A nanobody against a bacterial DUF2283 protein

We start with a nanobody of 126 residues, modelled against a bacterial DUF2283 domain-containing protein.

The target sequence: MKLEYDAEADAAYIRLSDKLSHQTEEESDVCIVDYDEKGHVVAIELLSVFGFAGTSLYALVQKGLLSSENAESLLRELRNALVTA

The starting nanobody: QVQLQESGGGLVMTGGSLRLSCAVSGRIYVGYIIAWFRQAPGKEREFVSGMLLIGDETYSADSVKDRFTISRDKTKNTVYLQMNSLKPEDTAVYYCAAVRIGYVDLDTPASGYAYWGQGTQVTVSS

Computed backbone of the complex, before any changes:
Amino acid sequence: MKLEYDAEADAAYIRLSDKLSHQTEEESDVCIVDYDEKGHVVAIELLSVFGFAGTSLYALVQKGLLSSENAESLLRELRNALVTA
Amino acid sequence: QVQLQESGGGLVMTGGSLRLSCAVSGRIYVGYIIAWFRQAPGKEREFVSGMLLIGDETYSADSVKDRFTISRDKTKNTVYLQMNSLKPEDTAVYYCAAVRIGYVDLDTPASGYAYWGQGTQVTVSS
């Protein structure tokens, strides 16, 4: 699991798998998700991270697309990235 | 829809410099790669230099990596190719192209890119 944060754009790109992306869905205005050929989540792009990262990640948990453990881990990483930016 | 427009091409002497611009319009997310390709007469399009928009990671073909630099201006939604120490063999039409990260490998041939500009001619004379 690899996370990149862009402070100027307030955006993050999260790679969950080395498998290629097959389909991209805008799950919300601030959450874009890439899926592999079998429909598994392989990447997440978050916009407006400062205000919406938690909402976006937990919406994916509610849809069964992300575990709550992974959502919590990603939020910790994003909070650390925001402090050091 | 993403649209790309190249500019900055022209005629330049061997050893000279030129900066190409790729103006990006439409909704583009940080999860994209922007790359420059070039095509000389009678040849296939070849990769020149590319950039991941998130984190600004760049990569260039070995033939140009010491002379060409890709960069961007986030405020203008523009990607640049700075070309230094130009040689006659750099003569080509230069294209910018875009694709979302994860659909292709970093060194993907032109056929893997989804969006293309119209191209700008660079001619390097002796």

The nanobody sits mainly on the target's strands, in a region rich in acidic side chains. CDR1 lies over the target's A11, E26, I32, E45 and L47, and CDR2 rests on its E4, D6, A12 and Y13. The framework reaches the target's D6 and E8, while CDR3 meets its Y13, D34, E45 and the stretch from S21 to T24.

Nothing here is measured: the structures are predicted, and each outcome is inferred from how a computer model rates the interface. Numbering runs sequentially along each chain, with no antibody scheme. Every swap is in the nanobody, and each mutant is compared with the parent, the best design up to that point.

1. We make I28T and Y29W in CDR1, and the modelled interface improves. The old tyrosine hydrogen-bonds to the target's E26 and lies against its I32, E45 and L47. Tryptophan gives up that bond and rests on E26 and I32, where its broader ring may fit better. Position 28 makes no lasting contact either way, but we cannot divide the credit. Both swaps pass into the parent.

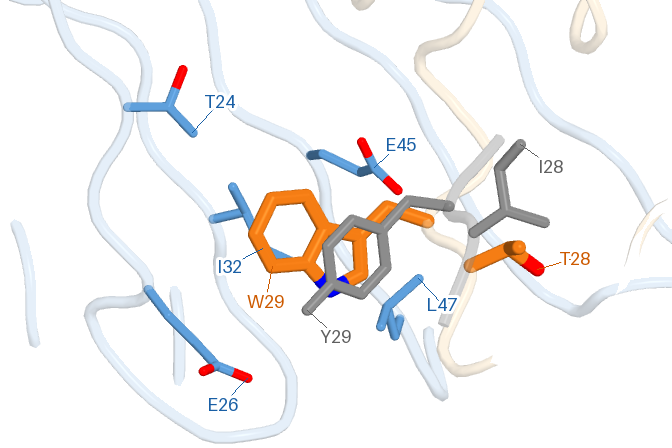
Y29W and I28T near the target's E26, I32 and E45, with old side chains in gray, new ones in orange and target residues in blue. In every panel, a dashed line is a polar contact in that particular model; the text counts only contacts that most of the models share.

2. With I101Y in CDR3, the modelled interface deteriorates. Both side chains lie against the target's Y13, so the ring finds no new partner, and the nanobody's W29 loses touch with the target's E26. The extra bulk may shift how the nanobody sits. We keep isoleucine.

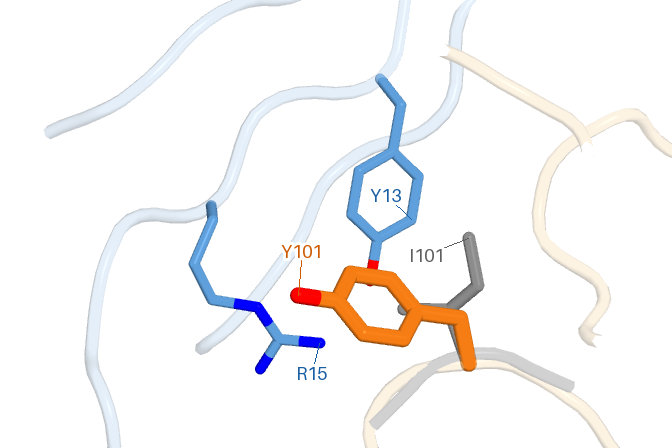
I101Y beside the target's Y13 and R15.

3. R100F with I101L is expected to be a far weaker binder. The parent's R100 lies against the target's T24 and D34 and forms salt bridges with its D34 and E45. Phenylalanine has no charge to offer those acids, and leucine reshapes the side chain facing the target's Y13. The mutant has no reliable placement, so we cannot read new contacts or separate the two effects.

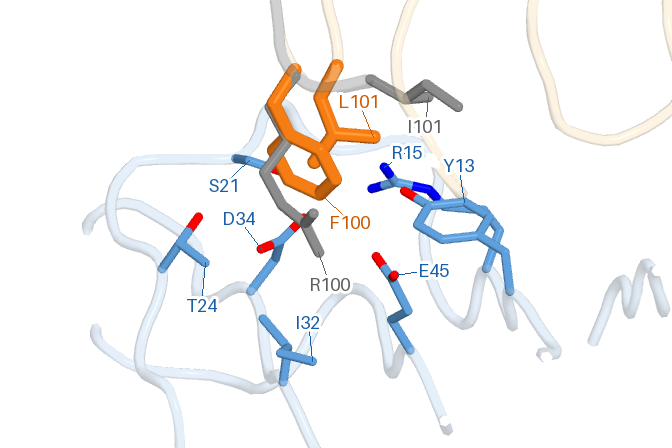
R100F and I101L, laid onto the parent's pose, near the target's Y13, D34 and E45.

4. Pairing L53Y in CDR2 with Y103L in CDR3 makes the modelled interface deteriorate sharply. The parent's L53 only grazes the target's D6. Its Y103 covers the target's S21, H22 and Q23, and hydrogen-bonds to Q23's backbone and to T24. Losing that ring could explain why no dependable pose emerges, though added bulk at position 53 could also contribute.

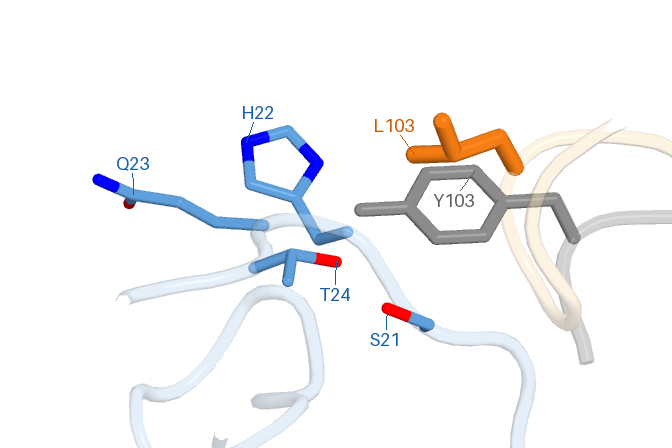
Y103L beside the target's S21, H22, Q23 and T24.

5. L53G with I101W gives a much weaker predicted binder. Glycine drops the light touch on the target's D6, while tryptophan still meets its Y13. The nanobody's R100 gains a hydrogen bond to the target's T24, but CDR1 suffers: W29 leaves the target's E26 and I32, and V30 loses its backbone bond to the target's E45. As in mutant 2, a ring at position 101 accompanies a loosened CDR1, although glycine may share the blame.

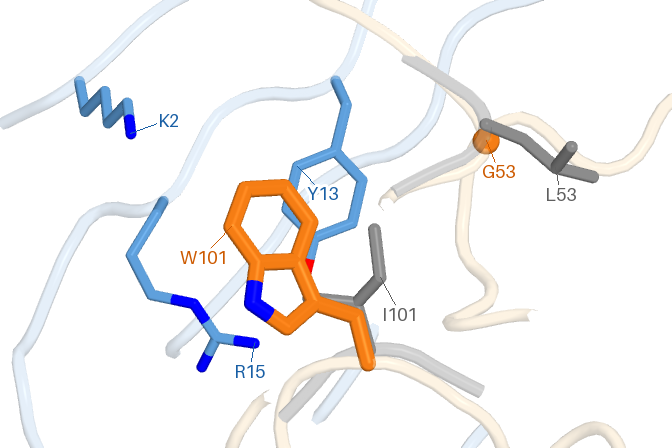
I101W and L53G with the target's K2, Y13 and R15.

6. Next come G55R and R100K, and the modelled interface deteriorates badly. The model cannot place this mutant with any confidence. Lysine keeps the positive charge but lacks arginine's broad, forked tip, which may be needed to span the target's D34 and E45. Replacing the nanobody's G55, which just brushes the target's E4, could also strain CDR2, so lysine does not get a clean test.

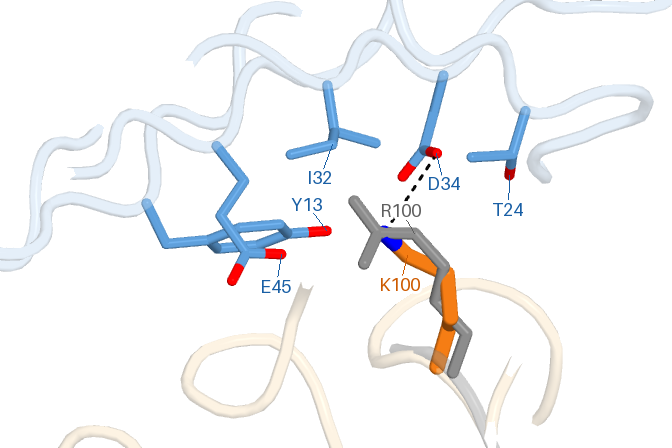
R100K among the target's T24, D34 and E45.

7. R100L, on its own, is expected to be a far weaker binder. Leucine cannot form salt bridges with the target's D34 and E45, and no trustworthy pose remains. This time there is no second swap to blame, and we can infer that this arginine anchors the complex.

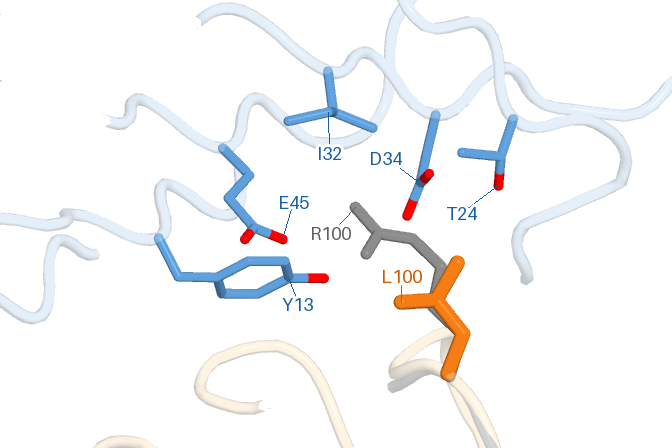
R100L, laid onto the parent's pose, near the target's D34 and E45.

8. With R100T and Y103L together, the modelled interface again deteriorates severely. Threonine is polar but short and neutral, a poor match for the target's D34 and E45. Leucine removes the ring over the target's S21 to Q23. Either loss might account for the uncertain placement.

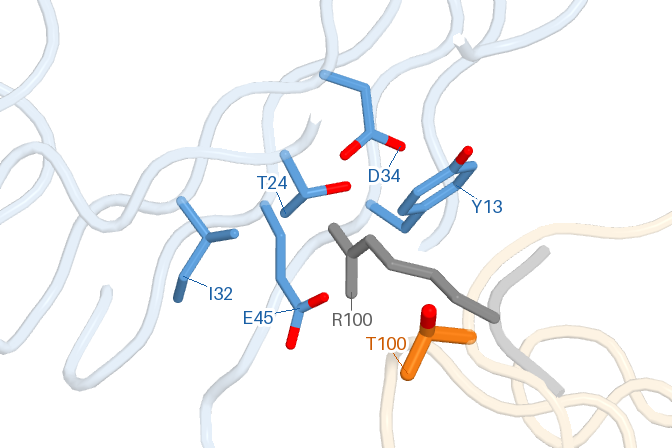
R100T, laid onto the parent's pose, near the target's T24, D34 and E45.

9. Y103V yields a weaker predicted binder. Tyrosine's packing and hydrogen bonds along the target's S21 to T24 give way to a faint touch on its L20 and S21. The nanobody's K74 picks up packing and a salt bridge with the target's D6, without making up the difference. Valine seems too small for this surface, and the parent stands.

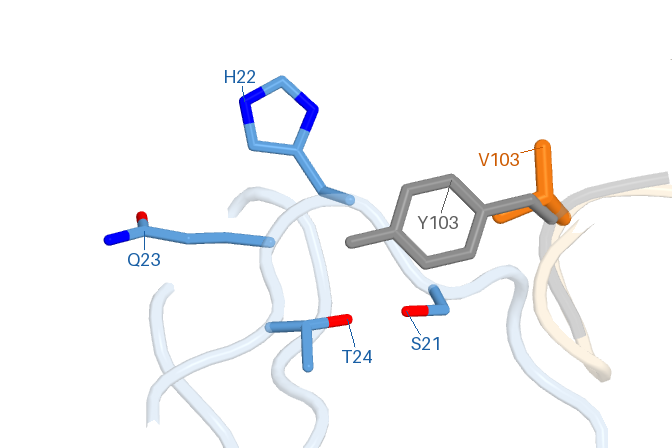
Y103V beside the target's S21, H22, Q23 and T24.

10. We combine Y103F with D107I, and the modelled interface improves. Phenylalanine keeps the packing on the target's S21, H22 and Q23 while giving up tyrosine's hydrogen bonds. Set beside valine, this suggests that the ring matters more than the hydroxyl. Position 107 has no persistent contact before or after, and the contacts do not explain the gain or tell us which swap supplies it. We carry both forward.

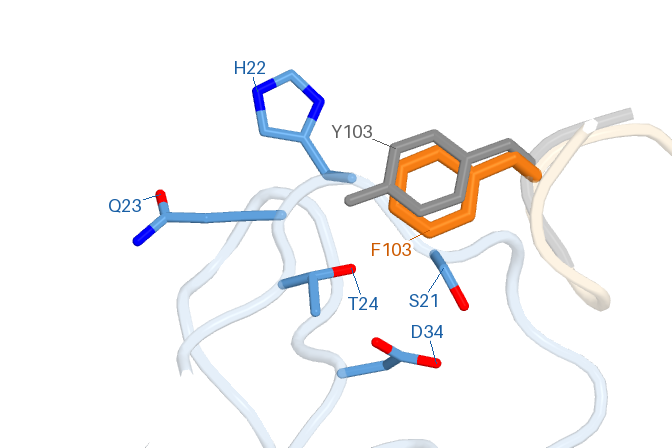
Y103F with the target's S21, H22, Q23, T24 and D34.

11. R100M with D105W is expected to be a much weaker binder. In this parent, R100 hydrogen-bonds to the target's T24 as well as pairing with its D34 and E45. Methionine is long and flexible but cannot reproduce these polar contacts. Tryptophan adds bulk where aspartate only skimmed the target's L20, and with no settled pose its role stays unknown.

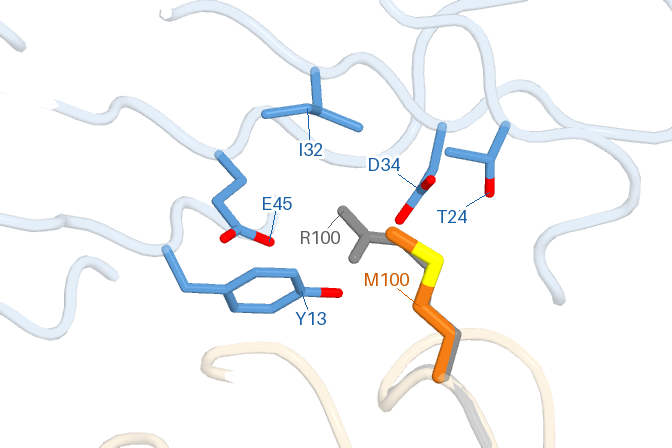
R100M, laid onto the parent's pose, near the target's T24, D34 and E45.

12. After the single swap L52R in CDR2, the modelled interface improves. Leucine makes no steady contact, whereas arginine forms a salt bridge with the target's E4. A long, positive side chain turns an idle position into a partner for a nearby acid, which is the likely source of the gain. R52 joins the parent.

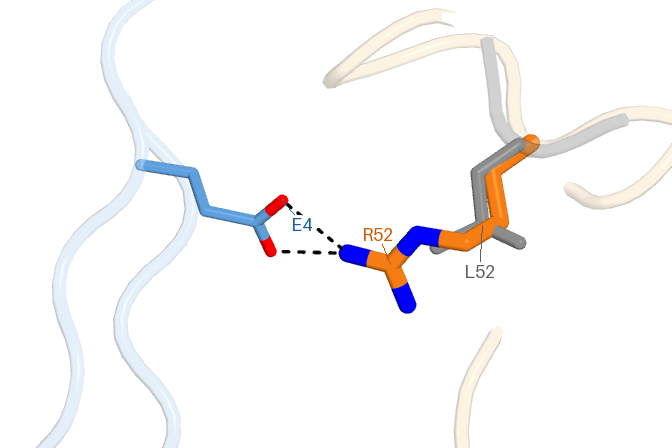
L52R beside the target's E4.

13. R100Q and F103I together make a far weaker predicted binder. Glutamine can hydrogen-bond but cannot balance the charges of the target's D34 and E45. Isoleucine replaces the flat ring on the target's S21 to Q23 with a branched chain. The placement becomes unreliable, and both swaps are plausible causes.

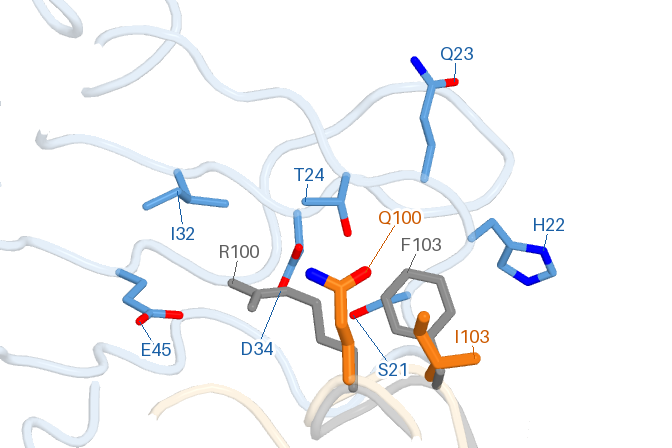
F103I and R100Q, laid onto the parent's pose, near the target's S21, Q23, D34 and E45.

14. With I101D, the modelled interface deteriorates steeply. The parent's I101 lies against the target's Y13 and uses its backbone to hydrogen-bond to Y13 and R15. Aspartate only grazes those two residues and the target's S21 and D34, while the nanobody's I54 slips off the target's D6. Even with the target's positive R15 nearby, this position appears to prefer a moderate hydrophobic side chain.

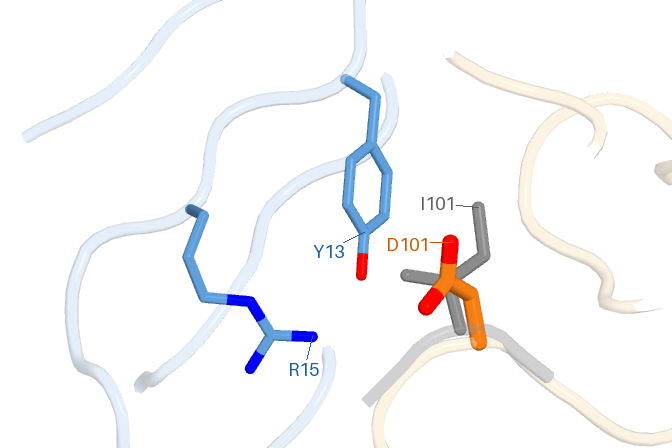
I101D beside the target's Y13 and R15.

15. The G102E mutant is expected to be a far weaker binder. Glycine makes a backbone-to-backbone hydrogen bond with the target's S21, whereas glutamate merely brushes its R15, L20 and S21. The nanobody's R100 also stops packing against the target's T24, and a salt bridge gained between the nanobody's K74 and the target's E8 does not compensate. Glycine probably permits a close approach that glutamate obstructs.

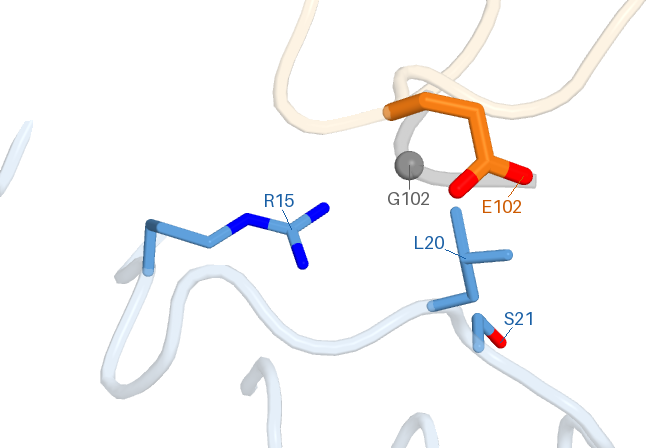
G102E near the target's R15, L20 and S21.

16. G31E in CDR1 makes the modelled interface deteriorate heavily. Glycine's backbone hydrogen bond to the target's E45 disappears. Glutamate does pack against the target's Y13 and E45, but it brings a negative charge close to both D34 and E45, so repulsion is a likely cause. The nanobody's I101 also loses its backbone bond to the target's R15.

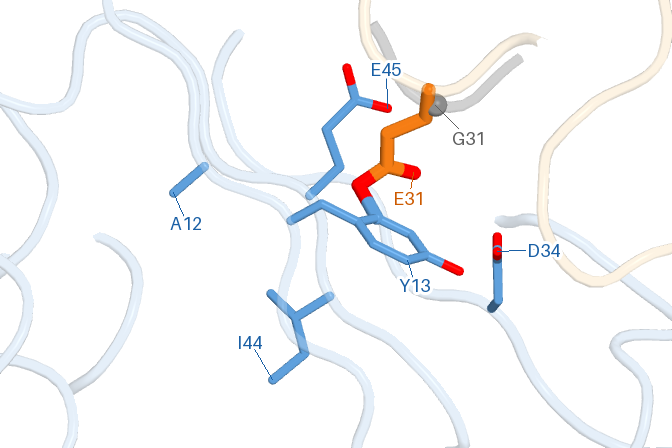
G31E among the target's Y13, D34 and E45.

17. R52G with R100S gives a much weaker predicted binder. The two arginines paired with the target's E4, D34 and E45, and neither glycine nor serine can take over a salt bridge. No credible pose emerges. Earlier parents sat on the target without R52, so the loss of R100 probably weighs more.

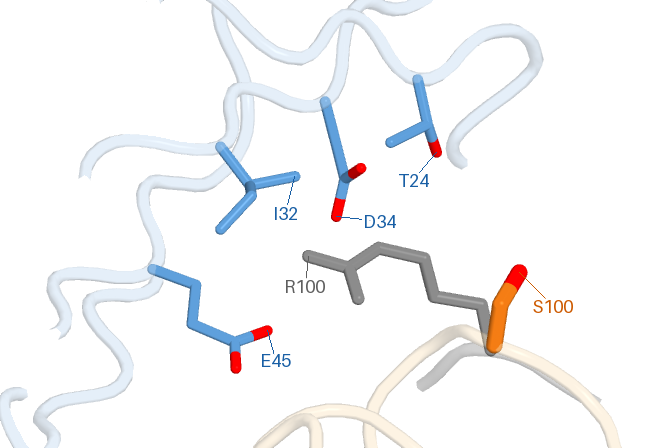
R100S, laid onto the parent's pose, near the target's T24, D34 and E45.

18. Under G55D and R100Q, the modelled interface deteriorates drastically. Aspartate puts a negative charge where glycine lightly touched the target's E4, and glutamine removes the positive charge facing its D34 and E45. Both look unfavorable on an acidic surface, but the pose is too uncertain to tell their effects apart. The parent stays.

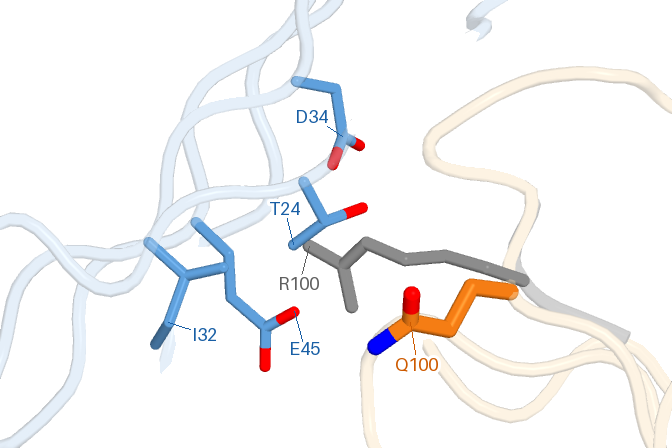
R100Q, laid onto the parent's pose, near the target's T24, D34 and E45.

The best design overall is mutant 12, carrying I28T, Y29W, L52R, Y103F and D107I. Its interface is confidently modelled, and it is expected to be a far stronger binder than the starting nanobody.

The final sequence: QVQLQESGGGLVMTGGSLRLSCAVSGRTWVGYIIAWFRQAPGKEREFVSGMRLIGDETYSADSVKDRFTISRDKTKNTVYLQMNSLKPEDTAVYYCAAVRIGFVDLITPASGYAYWGQGTQVTVSS

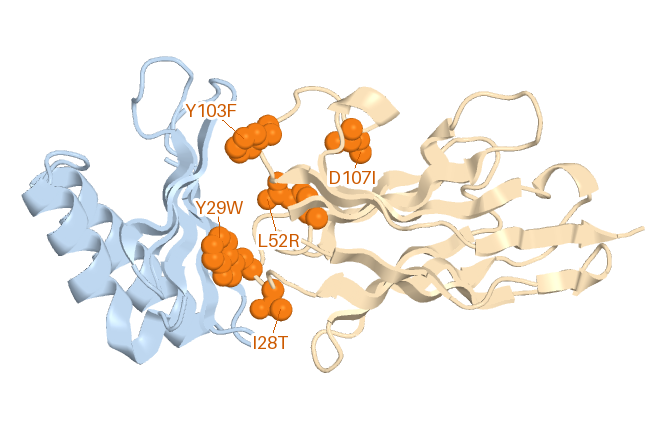
The whole final complex, with the target in pale blue, the nanobody in pale orange and the side chains that differ from the start as orange spheres.

So what does this target want? The predictions favor positive side chains facing its acids. Foremost is the nanobody's R100, bridging the target's D34 and E45: every mutant lacking it loses a reliable pose, although only leucine is tested alone. The nanobody's R52 adds a salt bridge to the target's E4, and its K74 pairs with the target's D6.

Around those charges, the predictions favor well-fitted hydrophobic groups. The nanobody's W29 covers the target's E26, I32 and E45, and its F103 lies along the target's S21 to Q23, though each arrives with a second swap. Its I101 suits the target's Y13, while V30 and I54, never varied here, pack around the target's A11 and A12. Glycines at nanobody positions 31 and 102 make backbone bonds to the target's E45 and S21.

The predictions argue against replacing R100, against acidic side chains at nanobody positions 31, 101 and 102, against bulky rings at 101, and against trading the ring at 103 for a small branched side chain.